# Recognition of ribosomal protein L7Ae by an antibody Fv

The site on ribosomal protein L7Ae posed a problem of mixed chemistry. Its helices and strands carried leucines and valines among lysines and glutamates, so a binder had to cover nonpolar surface while leaving the neighboring charges either paired or in water. All structures and binding effects described here were computed rather than measured, and they may be mistaken.

Target sequence: MNQNLKNFYQLLGLSLRAGKLVVGETLCQKAIRMRKAKLVIISEEASPNTLKKFVNMCKYYKTDYVVVGSKEMLGRAVGKGSRTVLAVTDEGLKEALLKQLQNSEMPVRG

Starting Fv: VH: QVQLVQSGAEVKKPGASVKVSCKASGYRFRVDDMNWVRQAPGQGLEWMGWIFPFISLTNYAQKVQGRVTMTADTSTSTAYMDLRSLRSDDTAVYYCARTSLYLLWKGLDVWGQGTTVTVSS VL: DIVMTQTPLSLSVTPGQPASISCKSSQSLLLPNGSNALYWYLQKPGQPPQLLIYKASNRFSGVPDRFSGSGSGTDFTLKISRVEAEDVGIYYCMQQYDEPYTFGQGTKVEIK

Predicted complex (target, then binder):
């Protein structure tokens, strides 16, 4: 795992400790509907139904989202078991998280 | 180097179908939208729809709804646009273009070179 | 559908002089985070469109600083401070606020 991805997961942990991260599908749906979610993070391992639901919700509410990470990695980042959906509620932390993901978009040896 | 490379030009008769391919490289193909945009000769740009390759979720412009199918093969990082029941006014250059979610919705930031489709009797 | 209206549809410019292109949308493009879902593209002759400005005012990577975008809500402007020969082509505004994504009619920029 490259350093930018490590930083991404560390920032998720920080976001939770700062009270700026919502965890779990039900609470994330509420955060999106209330327009408090600034970035929604959906696991690559989410079911097709979960992905369709959150992608459609985010498009409707004009909320940024990314599909990244295993359920295990997202859970570990926030000090919990396996997690499918997280929502960041702070614009600054969203920008920092997205910069790490953008910088991790480098070719990898196959 | 994010790159989109499209299949070659096609000449078709009215009533036929065309399938244009778009091979992507240099980014996470499965998790960004792939859009299709066309341009009739001497005309402006017309968005046709997008596909989210991960789950093959699509949204089509109303004007082509019912005649278009967009698909993606994540194992080859290739998107396809199949347009059926071709008419002369489907003559256009067809572009694939991505929207990257990681880049804060910077629009259609990378475009293929275009595929000319000519529909004539 | 959001209608995008560009003016003028054609511009003939003396090299080194400024150019200005207006784009108006039929509804607000303002996103909840305060940015606008408005984009500018240049299509040079024989080429696909290329992104110039994203979210109304941000230059895309590699775009010269003579290009600037401004505006909010429904009224947007692209300015070229000093038009060069390589700037010839058709300029399009596009909204990505709601589907279908829609483009303006285009503004053809030529050198006098």
């Amino acid at each position: 795992m490259n350093q930018n991805l490590k930083n991404f997961y560390q920032l998720l942990g920080l976001s939770l400790r700062a009270g700026k991260l919502v965890v779990g599908e039900t609470l994330c749906q509420k955060a999106i509907r209330m327009r408090k979610a600034k970035l929604v993070i959906i696991s690559e391992e989410a079911s097709p139904n979960t992905l369709k639901k959150f992608v459609n919700m985010c498009k409707y509410y004009k909320t940024d989202y990314v599909v990244v990470g295993s359920k295990e990695m997202l859970g570990r980042a926030v000090g919990k078991g396996s997690r499918t959906v997280l929502a960041v509620t702070d614009e600054g932390l969203k920008e920092a998280l997205l910069k790490q993901l953008q910088n991790s978009e480098m070719p990898v040896r196959g | 180097q994010v790159q989109l490379v499209q299949s070659g030009a096609e000449v078709k008769k009215p009533g036929a179908s065309v399938k244009v391919s778009c091979k992507a490289s240099g980014y996470r193909f499965r998790v960004d939208d792939m859009n299709w945009v066309r341009q009739a000769p001497g005309q402006g740009l017309e968005w046709m729809g997008w596909i989210f390759p991960f789950i093959s979720l699509t949204n089509y412009a109303q004007k082509v709804q019912g005649r278009v199918t967009m698909t993606a093969d994540t194992s080859t990082s290739t998107a396809y646009m199949d347009l059926r029941s071709l008419r002369s006014d489907d003559t256009a250059v067809y572009y694939c273009a991505r929207t990257s979610l990681y880049l804060l919705w910077k629009g259609l930031d990378v475009w293929g070179q275009g595929t000319t489709v000519t529909v004539s009797s | 559908d959001i209608v995008m209206t560009q003016t003028p549809l054609s511009l003939s410019v003396t090299p080194g002089q400024p150019a200005s292109i207006s784009c108006k949308s039929s509804q607000s493009l303002l996103l909840p985070n305060g940015s606008n879902a408005l984009y500018w593209y240049l299509q040079k002759p024989g080429q696909p469109p290329q992104l110039l400005i994203y979210k109304a005012s941000n230059r895309f990577s590699g775009v010269p600083d003579r290009f600037s975008g401004s505006g909010s809500g429904t009224d947007f402007t692209l300015k070229i401070s000093r038009v060069e020969a390589e700037d010839v082509g058709i300029y399009y505004c596009m909204q990505q606020y709601d589907e279908p994504y829609t483009f303006g009619q285009g503004t053809k920029v030529e050198i006098k």

Binder residues are marked heavy or light, and all others belong to the target. Numbering is sequential along each chain and follows no antibody scheme. Each round mutated the baseline, the best design up to that point.

## Heavy CDR-H3 beside the target strand

Round 1 combined heavy R30->I/heavy L103->G/light Y101->F. The leucine had rested against target Q102, while the arginine grazed E44 and the tyrosine grazed K59. The variant ranked far lower, and no reliable binding pose emerged. Removing the leucine side chain may have cost packing and loosened the loop, but the three effects could not be separated.

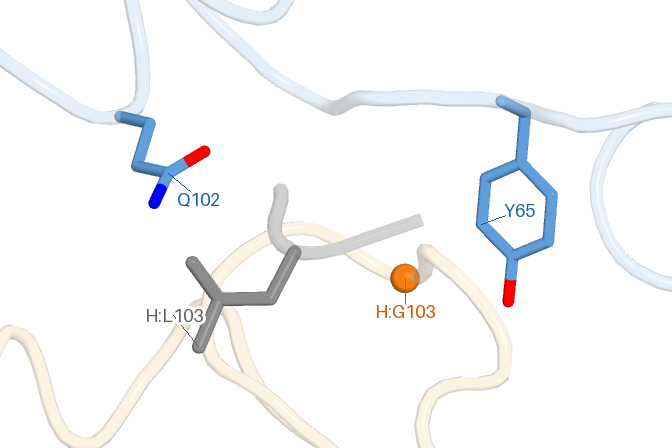
Heavy L103->G, laid onto the earlier pose, is shown near target Y65 and Q102, with the old side chain gray, the new residue orange and the target blue. Here and below, any dashes link polar atoms that lie close in one sampled model; a bond that most other predictions lack is treated as absent in the text.

Round 2 tested heavy Y27->N/heavy L101->F/heavy W105->R. Heavy Y27 had no lasting contact, heavy L101 lay against target Y65, and heavy W105 brushed K59, D64 and Y65. Predicted binding was much weaker. The Fv could not be placed with confidence, leaving the cause unresolved.

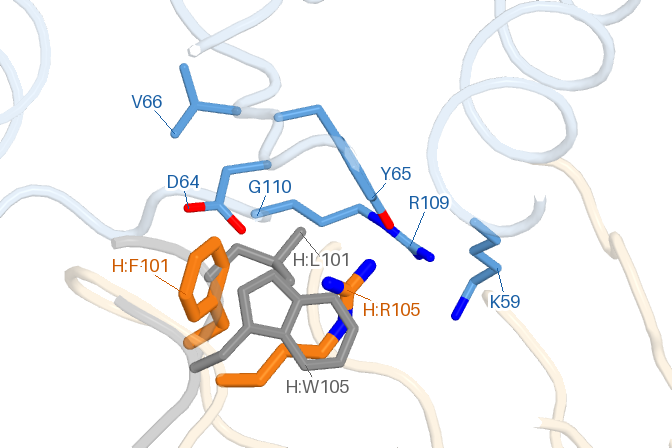
Heavy L101->F/heavy W105->R is shown with target K59, D64, Y65 and V66.

Round 3 made the single mutation heavy Y102->G, removing a ring that had touched target V66, L101 and E105. This design outperformed the start in silico and became the baseline. The pose shifted, and the glycine only skimmed Y65. Heavy L101 moved from Y65 to target L101 and Q102, heavy L103 and L104 lost their packing on Q102 and L98 respectively, and heavy D32 approached the like-charged E105. The bulky ring may have held the loop in a less suitable position despite its contacts.

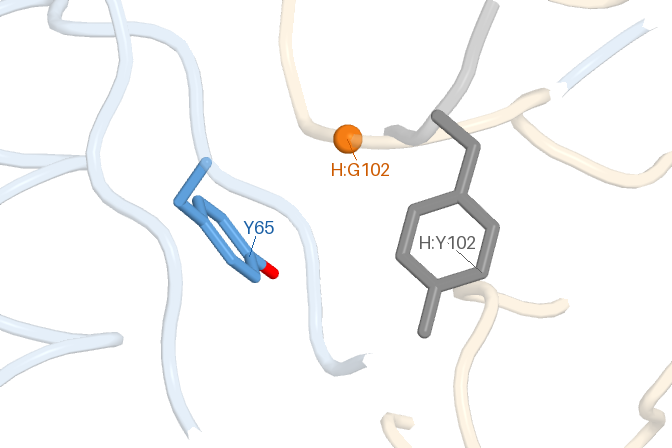
Heavy Y102->G is shown beside target Y65, with the old binder laid onto the new pose.

## Charged and nonpolar sites on the target helices

In round 4, heavy D33->Y replaced an aspartate that formed a salt bridge with target K59. The mutation was computed to be strongly unfavorable, and it gave no dependable pose. Tyrosine lacks the charge to balance a lysine, and its ring probably also crowded the site.

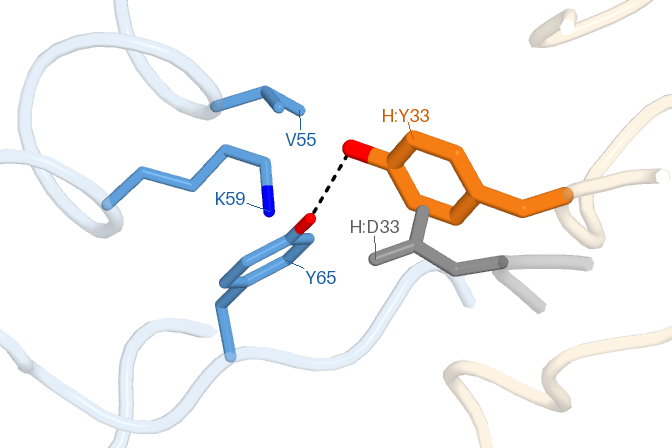
Heavy D33->Y is shown with target V55, K59 and Y65.

Round 5 introduced heavy W105->K where the tryptophan now lay across target E95 and L98. The variant underperformed by a wide margin in silico, and its placement was uncertain. Although lysine could in principle pair with E95, a thin, charged chain apparently could not replace the broad indole surface.

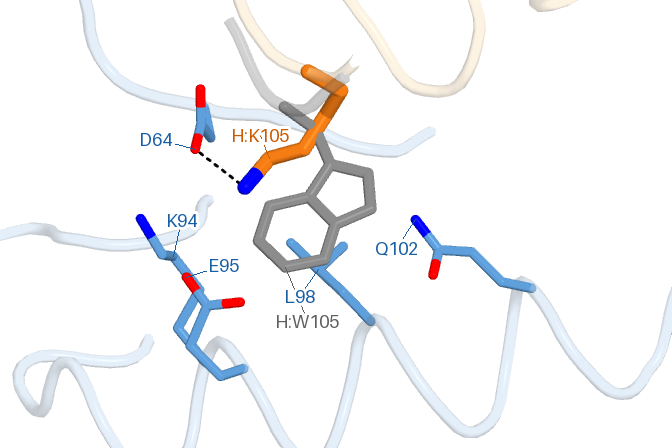
Heavy W105->K is shown among target K94, E95, L98 and Q102.

## Heavy CDR-H2 and the patch around target L51

Heavy F54->I, in round 6, exchanged a ring that contacted target E44, L51 and V67 for a smaller, branched group. Predicted binding was stronger, and the mutation was kept. Isoleucine still reached E44 and L51, while heavy F52 took over V67 and light P32 met K62. Heavy CDR-H3 gave up packing on target L101 and hydrogen bonds to D64 and Q102. The compact side chain may have let CDR-H2 settle more comfortably on the patch.

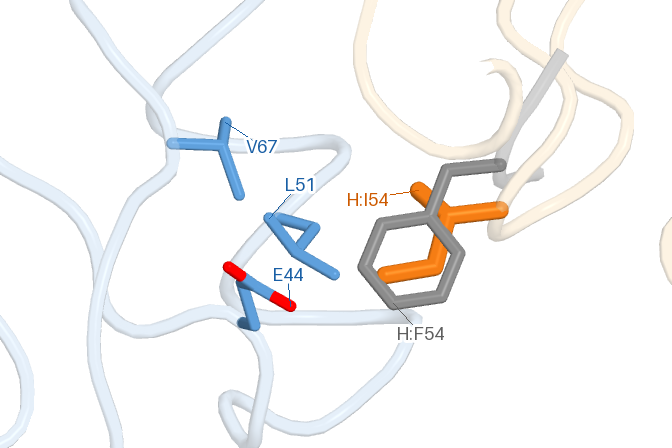
Heavy F54->I is shown against target E44, L51 and V67.

Round 7 changed two neighbors, heavy I54->M/heavy I55->F. The first had touched target E44 and L51, and the second P48, L51 and K52. The pair ranked far lower and yielded no trustworthy complex. Longer or bulkier groups may have fitted poorly here, though neither mutation was tested alone.

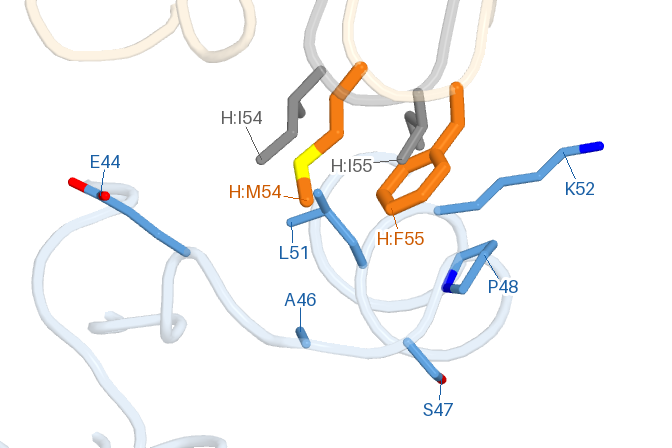
Heavy I54->M/heavy I55->F is shown with target E44, P48, L51 and K52.

Round 8 brought together heavy D32->S/heavy F52->L/heavy L104->P. The aspartate had no regular partner, the phenylalanine covered target L51, V55 and V67, and the leucine just reached D64. The combination was computed to be favorable and became the baseline. The new residues made little contact: serine had no steady partner, leucine grazed V55 and proline grazed D64. Elsewhere, heavy L57 gained V55, heavy L101 returned to target L101, and heavy K106 recovered its hydrogen bond to Q102. The benefit therefore seemed indirect and could not be assigned to one mutation.

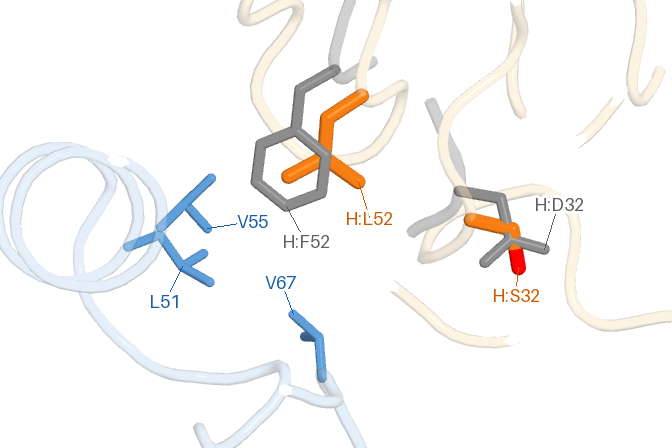
Heavy D32->S/heavy F52->L is shown with target L51, V55 and V67.

In round 9, heavy I54->E altered the side chain lying against target E44 and L51. Predicted binding was far weaker. Glutamate retained only L51, while heavy V31 lost E44 and heavy L57 lost V55. A carboxylate here probably paid twice, shedding water beside a leucine and facing repulsion from E44.

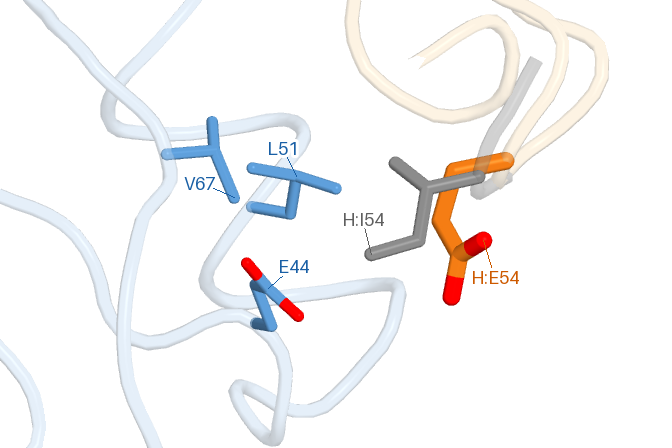
Heavy I54->E is shown beside target E44, L51 and V67.

## Heavy CDR-H1, light CDR-L1 and the base of CDR-H3

Round 10 tried heavy G26->E at a glycine in glancing contact with target E105. The ranking hardly moved, and the baseline stood. Glutamate only brushed E105 and P107, and heavy L103 lost its packing on Y65. The added charge presumably remained in water.

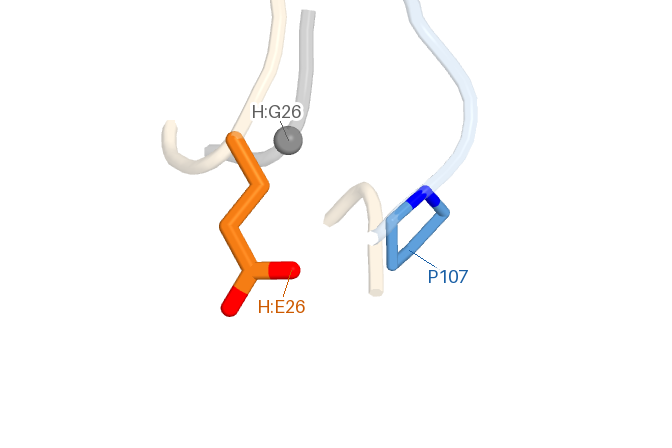
Heavy G26->E is shown near target P107.

Light P32->Q, in round 11, replaced a proline resting on target K62. The variant performed about equally in silico and was not adopted. Glutamine lay against R35, and heavy L52 gained V55. Light K55 moved away from the like-charged K94, but light Y97 lost a backbone hydrogen bond to K62, so gains and losses may have cancelled.

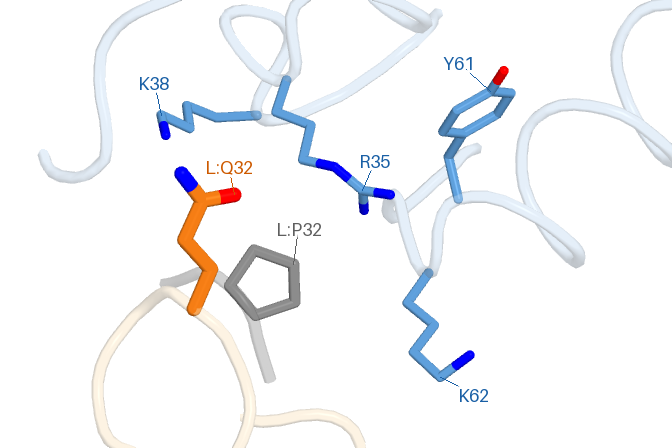
Light P32->Q is shown with target R35, K38, Y61 and K62.

Round 12 made heavy L108->M at a position without sustained target contact. Predicted binding was essentially unchanged, and leucine stayed. Methionine likewise found no partner, which probably explained the tolerance, although heavy L52 again picked up V55.

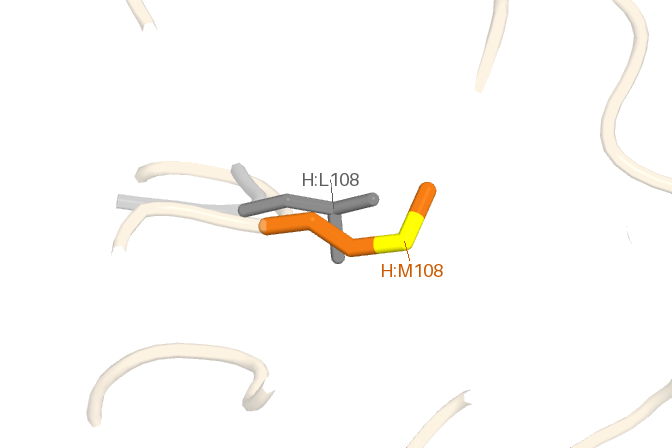
Heavy L108->M is shown with no target residue close enough to draw.

## Target K59 to Y65 and the flanking surfaces

Round 13 paired heavy W50->Q/heavy P104->L, the second mutation restoring the starting residue. The tryptophan had leaned on target K59, and the proline had scarcely reached D64. The variant ranked higher, and both mutations were carried forward. Glutamine hydrogen-bonded to K59, while heavy L104 touched K62 and bonded to D64 through its backbone. Target Y65 gained a hydrogen bond from heavy D33 and a backbone-to-backbone bond with heavy G102. Heavy L52 settled on V55, although heavy V31 and I54 left E44 and light P32 left K62. A polar partner for the lysine may have helped, as may the backbone NH that proline lacks, but neither was isolated.

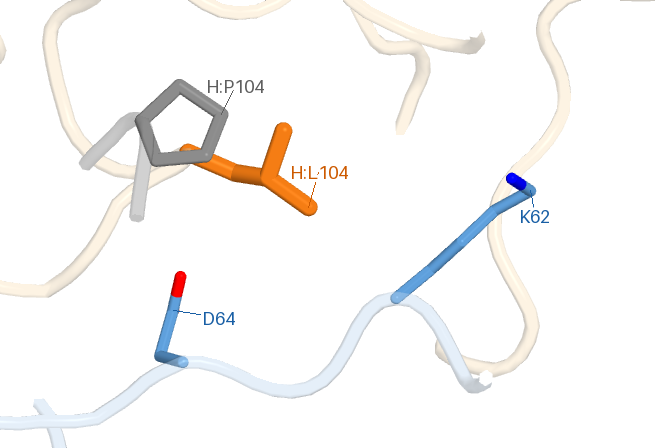
Heavy P104->L is shown with target K62 and D64.

In round 14, heavy Y27->D/heavy I54->P replaced a tyrosine skimming target E105 and the isoleucine on L51. This design underperformed in silico. Aspartate packed against E105 and M106 and hydrogen-bonded to the M106 backbone, while nearby binder residues added contacts with the target's tail. However, the new acid sat close to the negative E105, proline made no stable contact, and heavy R28 lost V67 and V68. Those costs plausibly outweighed contacts with a tail that may be mobile.

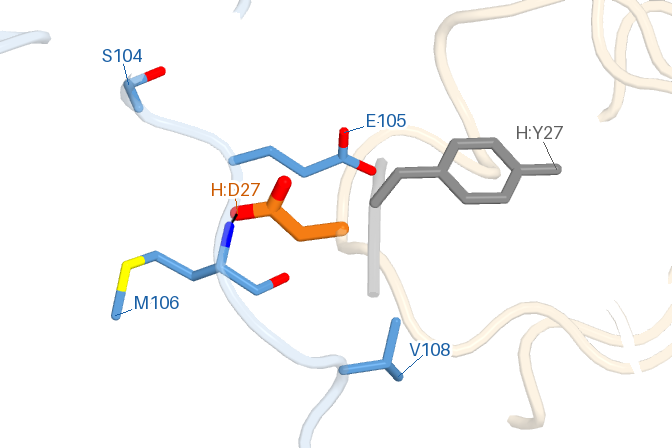
Heavy Y27->D is shown with target S104, E105, M106 and V108.

Round 15 tested heavy G102->D/light Y97->F. The glycine had paired with the backbone of target Y65, and the tyrosine had held K62 through packing and a backbone hydrogen bond. The combination was computed to be unfavorable. Phenylalanine preserved both K62 contacts, whereas aspartate left Y65 to bond with Q102. Despite some new packing elsewhere, heavy L101 lost target L101 and Q102, and heavy L103 lost K59. This pattern implicated the aspartate without proving it responsible.

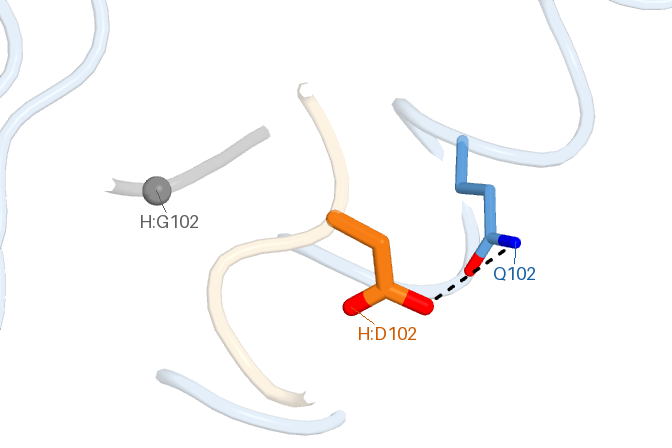
Heavy G102->D is shown by target Q102, with the old binder laid onto the new pose.

With light P32->A, round 16 trimmed a proline that now touched target R35. The variant ranked about level with the baseline, which was retained. Alanine made no persistent contact, suggesting that packing on R35 contributed little.

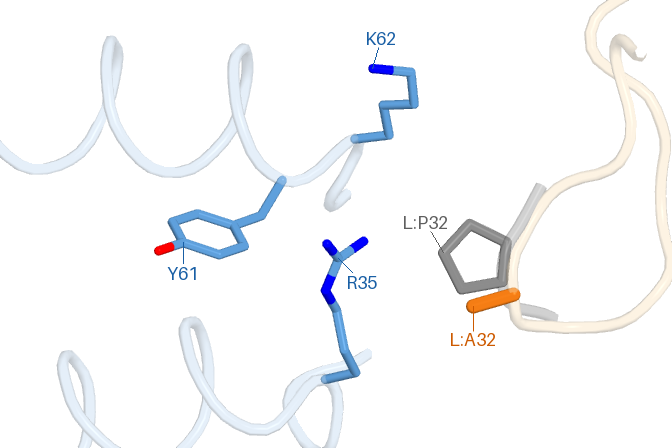
Light P32->A is shown near target R35, Y61 and K62.

Round 17 combined heavy W105->Y/heavy K106->S/light N33->Y. The tryptophan had hydrogen-bonded to target E95 and spread over L98, K99 and Q102, while the lysine bonded to Q102 and the asparagine to E91. Predicted binding was weaker. Heavy Y105 moved to K62, serine lacked a steady partner, and light Y33 engaged A37, K38 and T63. Some packing appeared at E44 and E105, but the salt bridges from heavy D33 to K59 and heavy R28 to E105 disappeared, as did the bond from heavy G102 to Y65. Together, the mutations seemed to draw the loops away from the helix bearing L98.

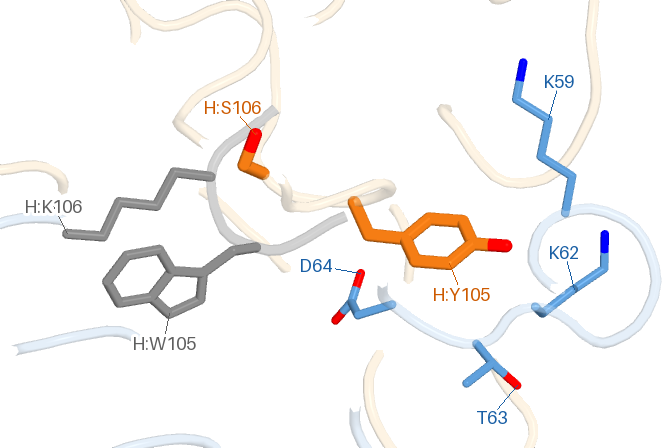
Heavy W105->Y/heavy K106->S is shown with target K59, K62, T63 and D64, with the old binder laid onto the new pose.

## The whole interface

The round 13 design was the best overall and ranked far higher than the start. It carried heavy D32->S/heavy W50->Q/heavy F52->L/heavy F54->I/heavy Y102->G, with the light chain unchanged.

Final Fv: VH: QVQLVQSGAEVKKPGASVKVSCKASGYRFRVSDMNWVRQAPGQGLEWMGQILPIISLTNYAQKVQGRVTMTADTSTSTAYMDLRSLRSDDTAVYYCARTSLGLLWKGLDVWGQGTTVTVSS VL: DIVMTQTPLSLSVTPGQPASISCKSSQSLLLPNGSNALYWYLQKPGQPPQLLIYKASNRFSGVPDRFSGSGSGTDFTLKISRVEAEDVGIYYCMQQYDEPYTFGQGTKVEIK

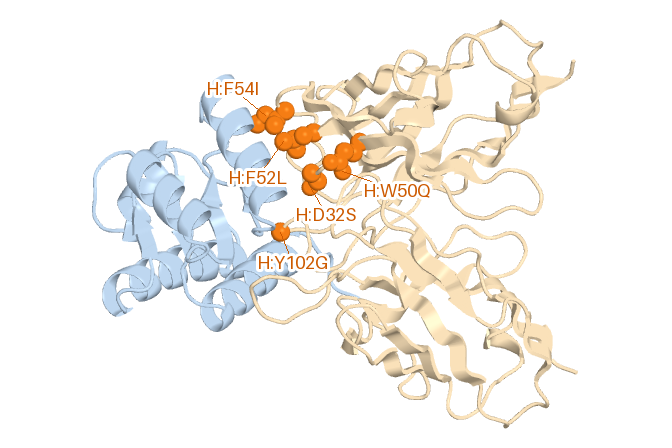
The final complex is shown with the target pale blue, the binder pale orange and the side chains that differ from the start as orange spheres.

The predictions favored compact aliphatic side chains at heavy 52, 54, 55 and 57, covering the helix around target L51 and V55. Complementary polar groups surrounded that patch: heavy D33 and Q50 met K59, heavy R28 and R30 met E44, and light D98 met K62. In CDR-H3, they favored glycine at heavy 102 against the Y65 backbone, leucines at heavy 101, 103 and 104, and tryptophan at heavy 105 across E95 and L98. Single mutations supported the preferences at heavy 33, 54, 102 and 105, while the others rested on modelled contacts or combined mutations.

Heavy 26, heavy 108 and light 32 tolerated the substitutions tried without benefit. The predictions argued against losing the acid at heavy 33, placing an acid at heavy 54, keeping a large ring at heavy 54 or 102, and replacing the tryptophan at heavy 105.